Designing a nanobody against a bacterial HPt domain-containing protein

The target is a bacterial HPt domain-containing protein: MSNLAACDYSEAMQRVGGDFALLSQVLVIFLDEMPKMKVAIRKNAEEGNSRLLWNESHKMKGAAGHFGGAELVHILEQIEACAKKDDFPAVIGLLTSLTQAVERFKACVSQWQNTPGNTVIV

The starting nanobody, numbered sequentially along its chain: QVQLQESGGGLVQAGESLRLSCAASGGTSSIYLMGWFRQAPGKEREFVASINSRGIPTYAMDFVKGRFTISRDNSKNTLYLQMNSLKPEDTAVYYCAATDGIGFRLSEEDADYWGQGTQVTVSS

Computed backbone of the complex, before any changes:
Amino acid sequence: MSNLAACDYSEAMQRVGGDFALLSQVLVIFLDEMPKMKVAIRKNAEEGNSRLLWNESHKMKGAAGHFGGAELVHILEQIEACAKKDDFPAVIGLLTSLTQAVERFKACVSQWQNTPGNTVIV
Amino acid sequence: QVQLQESGGGLVQAGESLRLSCAASGGTSSIYLMGWFRQAPGKEREFVASINSRGIPTYAMDFVKGRFTISRDNSKNTLYLQMNSLKPEDTAVYYCAATDGIGFRLSEEDADYWGQGTQVTVSS
């Protein structure tokens, strides 16, 4: 069980300078892109394409970090490290953890609708 | 590899308008953020505006937003900057930049691709 945050509203709001409308709009984009990023990570690991695997994992990690997604960042750092070593079976072994972290991230950010003054995030 | 080419710069009088364009080519399907930076003589390069793949813009300052409008045509892979009511202080080299990273606005450090720049000169 990870002690890392699934998301962090205060950190995310600080990064956008208090602009919740911008935060919400970019969050929707990230949520829409996450399934494609996961598919790309699996595909590149299965095909043994370490450069594209690292690139896709790095991109997802950067996006997650904007929302304080420390758990996602940690798992994606592990995937990046495995990609650098061409350890594709290890990446495949991390995909269940990645999927679980994605679901906890989604659950976490969905709670941001309960912050006073905010609109519903879907 | 993504390549960016600016156009539309030139010499104009204060109060006039210019429209800058930036054509993107080479692997452009993954570009998430595109934007404009400018560098006046003797000054550091500064953020002007960026726009994401969904057409959501971010501007550096309110008065820039009121005079400048960023837009993007994904079907043509082209970024635009409409600059109205130009002032001598808008004189600068304007650079197009882009990244495929998801973020809130384009930062200079996160930009993966840069154009060569186009000169805008506004005389009084």

All structures and binding effects here are computed estimates that only experiments could confirm.

With the starting nanobody as the baseline, what does F104L in CDR3 do? Predicted affinity decreases sharply. The original ring sits among target residues V16, L22, L23, V26, H66 and F67, whereas the leucine variant has no reliable modelled pose. Leucine is probably too small to fill this largely hydrophobic pocket.

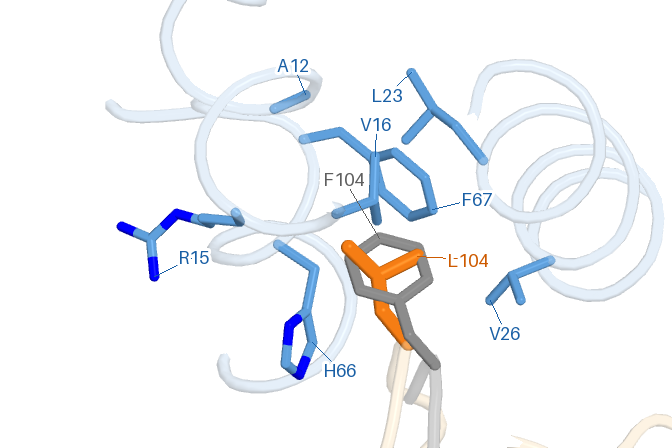
F104L near target V16, L23, V26 and F67, with the old side chain gray, the new one orange and target residues blue. Throughout, dashed lines are the polar contacts of just the one model drawn; the description keeps to bonds found in a majority of the models.

How does a larger ring, F104W, compare? This variant is predicted to bind more weakly. Tryptophan keeps phenylalanine's partners and also reaches target R15, so touching more residues is no guarantee of improvement. Its shape may suit the pocket less well.

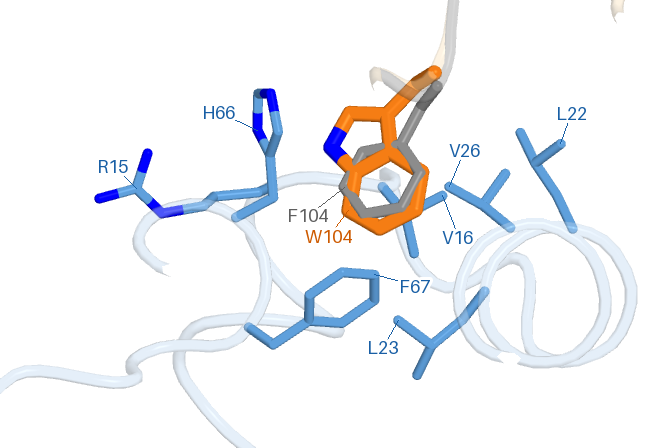
F104W among target R15, V16, L22, H66 and F67.

What happens with I102Y, also in CDR3? The modelled interface deteriorates greatly. Isoleucine rests against target F30, E33, M37 and A63, with its backbone hydrogen-bonded to H66. Tyrosine yields no dependable pose, perhaps because the site cannot accommodate a long, rigid ring.

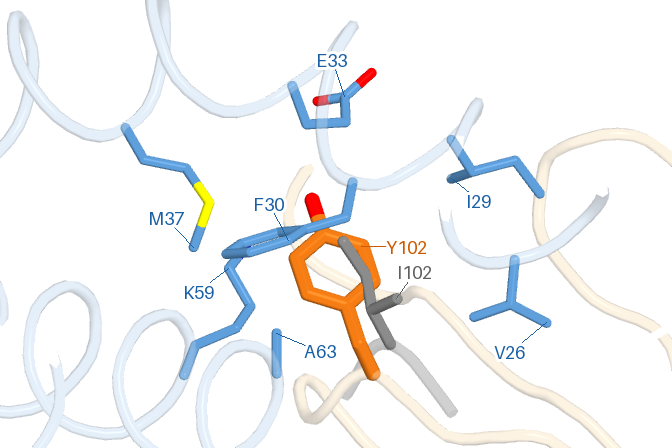
I102Y beside target F30, E33, M37 and A63.

What is the effect of R54M+T58I+D100E+G103L, spanning CDR2 and CDR3? Predicted affinity decreases. Binder M54 still touches target I29 but loses arginine's salt bridge to D32. I58 now leans on target L22, E100 pairs with K59, and L103 lies against H66. However, binder I102 loses its backbone hydrogen bond and F104 loses contact with target L22. These losses may outweigh the gains, though no single change can be blamed.

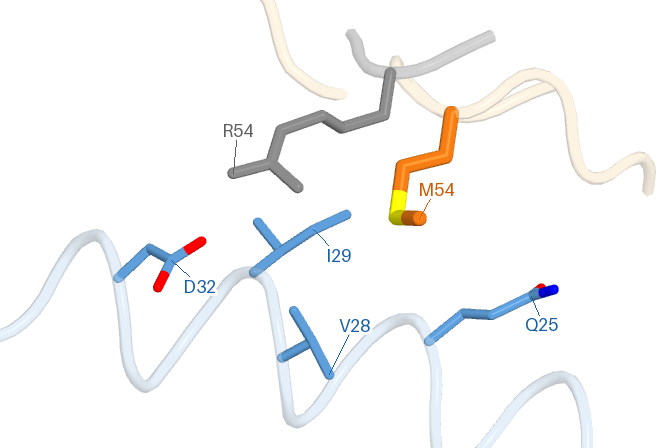
R54M near target Q25, V28, I29 and D32.

How does I56V+G101H+I102W+F104H fare? It is predicted to bind far more weakly, and no trustworthy pose emerges. In the baseline, binder I56 touches target Q25 and G101 grazes K59. Replacing the hydrophobic anchors I102 and F104 with a bulky ring and a polar one is a plausible cause, but the effects cannot be separated.

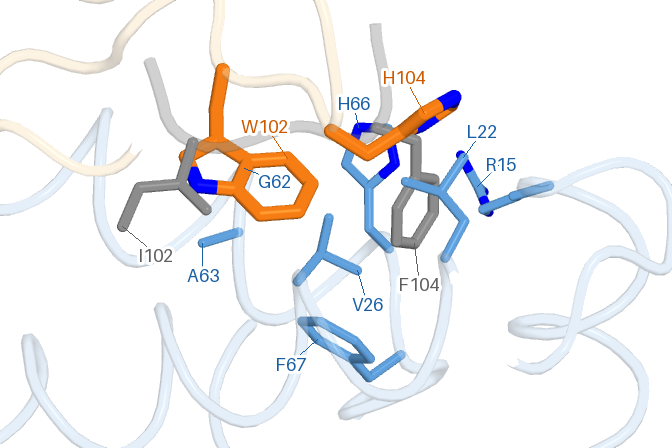
I102W and F104H near target V26, A63, H66 and F67.

What about a flexible side chain, F104M? The modelled interface deteriorates. Methionine reaches the same target residues as phenylalanine, but binder I102 loses its backbone hydrogen bond to target H66. With leucine and tryptophan also falling short, the pocket seems to favor phenylalanine's particular size and flat shape.

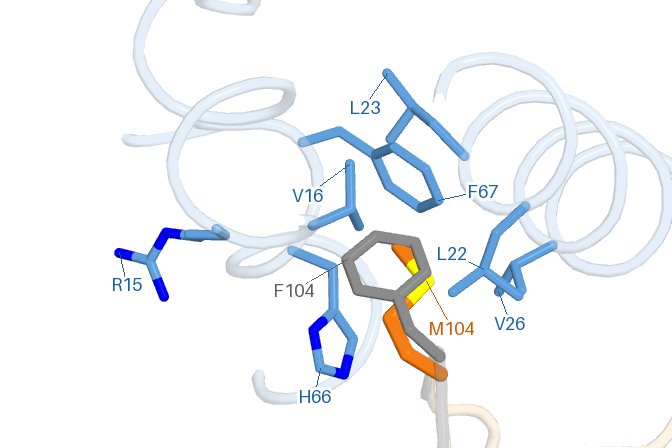
F104M among target V16, L22, L23, V26 and F67.

Where does R54F+D100N+I102L+G103R lead? Predicted affinity decreases steeply. The variant removes the charge that pairs binder R54 with target D32, neutralizes D100 near target K59, reshapes the I102 anchor and puts a long, charged side chain near target H66. Without a reliable pose, contacts cannot show which matters most.

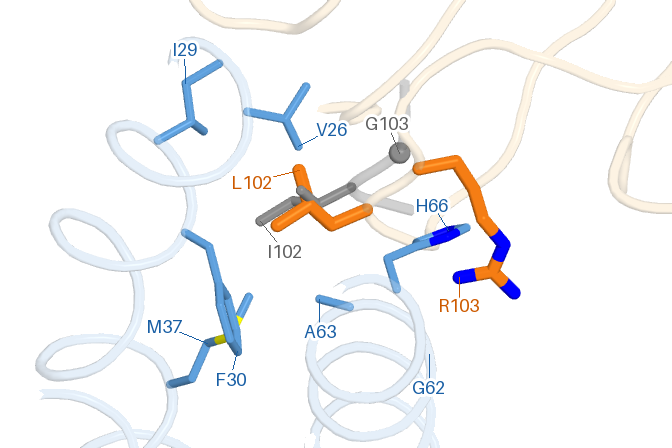
I102L and G103R near target F30, M37, A63 and H66.

What comes of Y32N+S53R+I56V+G103N, which alters every CDR? Predicted affinity increases, and this variant becomes the baseline. Binder N32 keeps tyrosine's contact with target I29. Where serine had no steady partner, R53 forms a salt bridge with target E33, despite the like charge of nearby K36. V56 touches target L22 as well as Q25, and N103 hydrogen-bonds to H66, which glycine only brushed. Binder N52 also gains contact with target I29, and R54 with V28. The new polar pairings plausibly help, but the gain belongs to the set.

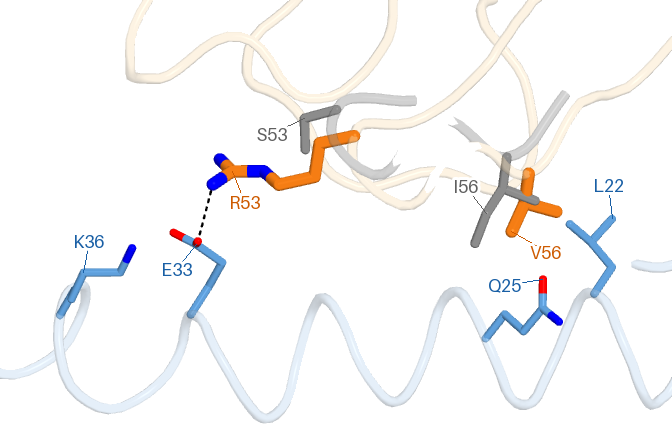
S53R and I56V with target L22, Q25, E33 and K36.

On this new baseline, what does N103S do? Predicted affinity is essentially unchanged, so asparagine stays. Serine likewise touches and hydrogen-bonds to target H66, suggesting that either small polar side chain can serve.

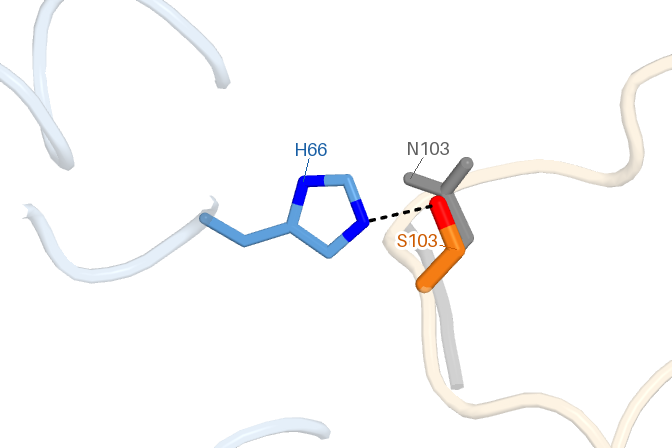
N103S beside target H66.

How does I102W fare alone? The variant is predicted to bind much more weakly. Baseline isoleucine fits against target I29, F30, E33 and A63 and keeps its backbone bond to H66, while tryptophan leaves no credible pose. As with tyrosine, the ring is probably too bulky.

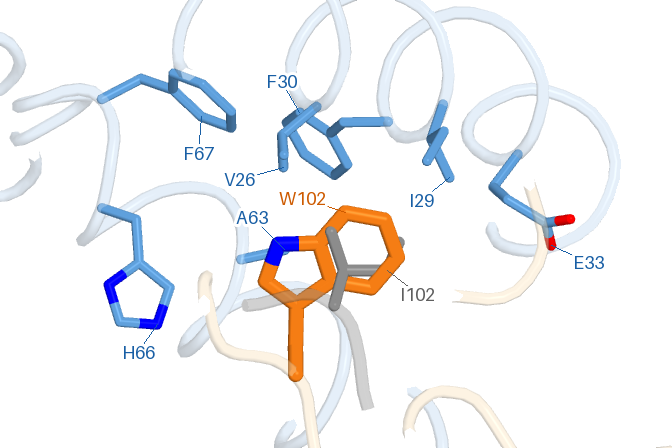
I102W among target I29, F30, E33, A63 and H66.

And R54M by itself? Predicted affinity decreases. In this baseline, arginine lies along target V28 and I29, without its earlier salt bridge. Methionine touches Q25 and I29 instead. Losing V28, or a positive charge in the vicinity of target D32, may account for the decline.

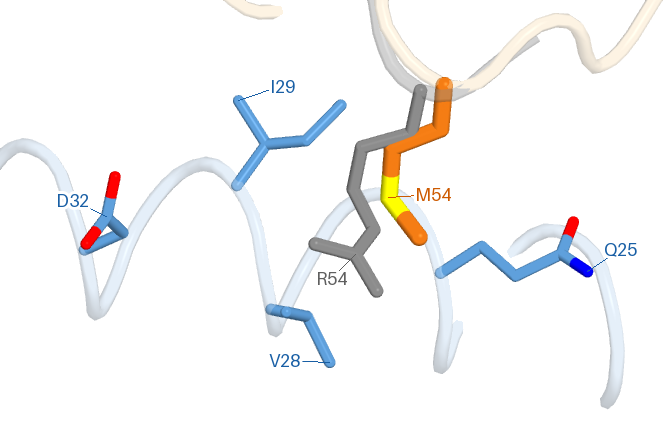
R54M alongside target Q25, V28, I29 and D32.

What follows from removing a charge with D100N? The modelled interface is about as good as before, and the baseline stands. Both side chains only skim target K59, so the charge appears to contribute little here.

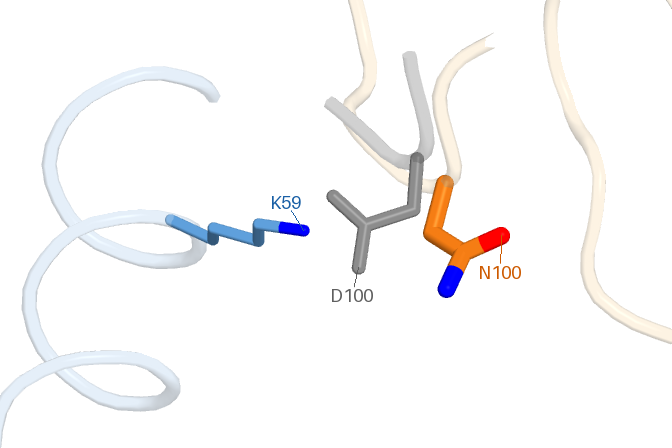
D100N near target K59.

What if the acid is lengthened instead, with D100E? Predicted affinity again holds steady, and aspartate is kept. Glutamate makes only marginal contact with target K59, without the salt bridge it formed in the earlier combination. The position seems tolerant of similar polar residues.

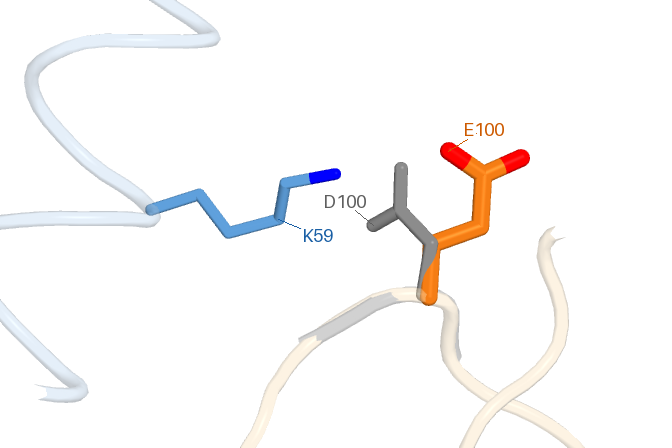
D100E near target K59.

How does R54Y compare with the baseline? The modelled interface deteriorates markedly. Tyrosine retains target I29 but loses V28. Like methionine, it lacks arginine's charge, although the small difference in contacts does not explain so large a drop.

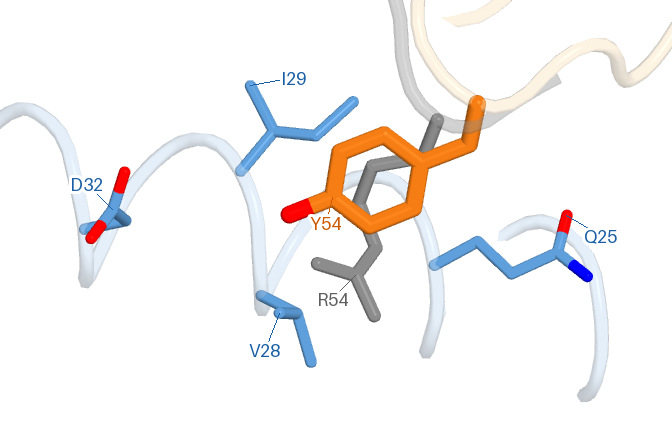
R54Y beside target Q25, V28, I29 and D32.

What happens on restoring glycine with N103G? This variant is predicted to bind more weakly. The hydrogen bond to target H66 disappears, leaving only faint contact with V26 and H66. This isolates a benefit from N103, and serine's equal showing suggests that the hydrogen bond matters, though glycine's flexibility may also cost something.

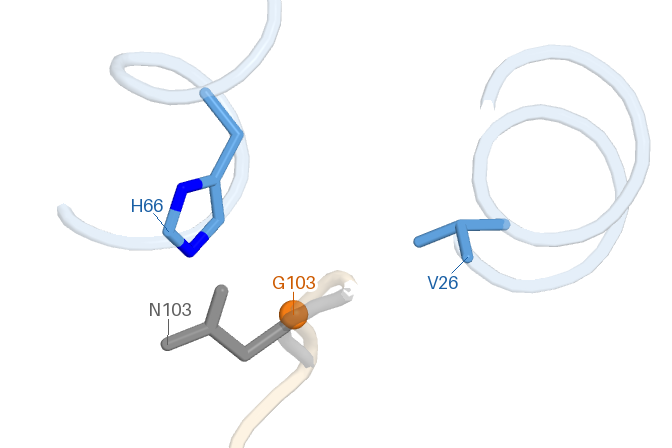
N103G near target V26 and H66.

What does R54Y+V56F+T58P+I102V do? Predicted affinity decreases. Binder Y54 touches target Q25, V28 and I29, F56 adds A21 to valine's partners, and P58, like threonine, hardly reaches L22. V102 preserves isoleucine's contacts and backbone bond. Elsewhere, binder Y59 meets target V16 and L22, and binder D112 pairs with target K59. These broader contacts do not explain the decline, which is milder than for R54Y alone.

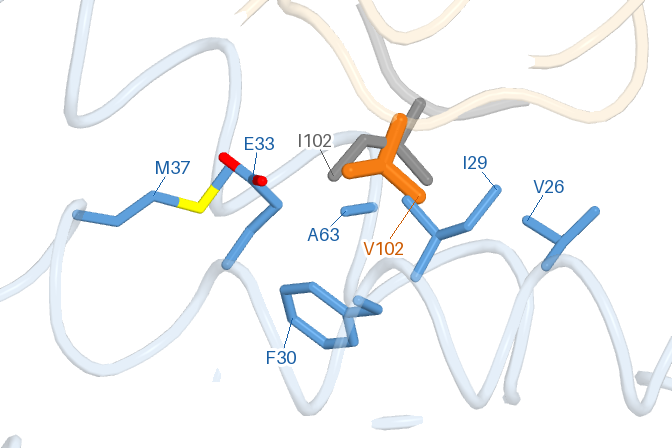
I102V among target I29, F30, E33 and A63.

How does N32W+R53K+R54L+N103Q turn out? It is predicted to bind far more weakly. Binder W32 adds target V26 to its I29 contact, and F104 reaches R15. But K53 loses the salt bridge to target E33, L54 loses V28, and Q103 touches H66 without hydrogen-bonding. Binder N52's contact with target I29 and I102's backbone bond also vanish. Losing these polar links together probably hurts, with individual shares unknown.

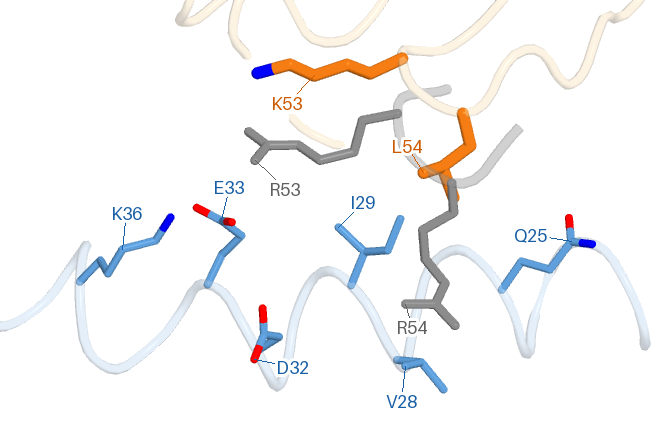
R54L and R53K near target V28, I29, D32, E33 and K36.

What is the effect of G101H alone? Predicted affinity increases, and the change is carried forward. Histidine, like glycine, only grazes target K59, so its contacts do not explain the gain. It may restrict the CDR3 loop to a useful shape. Its earlier appearance beside I102W and F104H shows how a poor combination can conceal a helpful change.

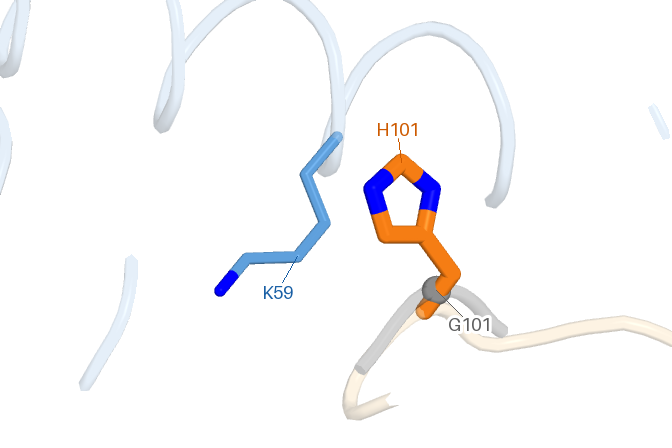
G101H near target K59.

The best design overall carries Y32N+S53R+I56V+G101H+G103N and is predicted to bind much more tightly than the starting nanobody. In its confidently modelled interface, binder R54 hydrogen-bonds to target Q25, and binder D100 forms a salt bridge with target K59.

Its sequence is: QVQLQESGGGLVQAGESLRLSCAASGGTSSINLMGWFRQAPGKEREFVASINRRGVPTYAMDFVKGRFTISRDNSKNTLYLQMNSLKPEDTAVYYCAATDHINFRLSEEDADYWGQGTQVTVSS

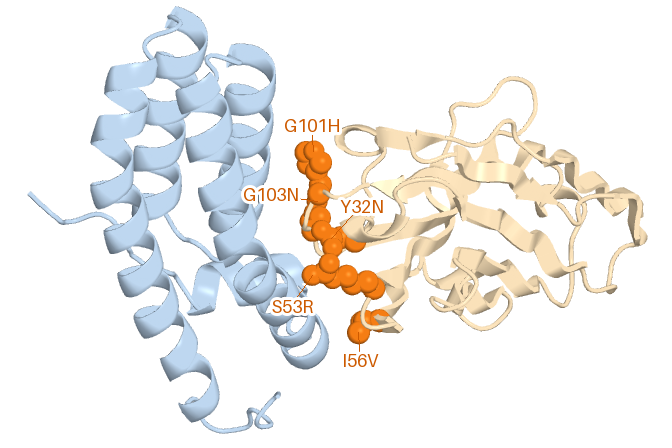
The final complex, with the target pale blue, the binder pale orange and side chains that differ from the start as orange spheres.

For this helical target surface, the predictions favor two closely fitted hydrophobic anchors in CDR3. Binder position 104 suits phenylalanine, in the pocket formed by target V16, L22, L23, V26, H66 and F67. Position 102 suits isoleucine, against target I29, F30, E33 and A63, with its backbone bonded to H66. Between them, position 103 favors a small hydrogen-bonding residue, asparagine or serine. Histidine is preferred to glycine at 101, while 100 accepts aspartate, asparagine or glutamate.

In CDR2, the predictions favor arginine at binder position 54, along target Q25, V28 and I29. R53 opposite target E33, V56 against target L22 and Q25, and CDR1's N32 against target I29 are supported only as part of a group. The models argue against large rings at binder position 102, leucine, methionine or tryptophan at 104, glycine at 103, and methionine or tyrosine at 54, and against adding contacts at the expense of the hydrogen bonds to target H66.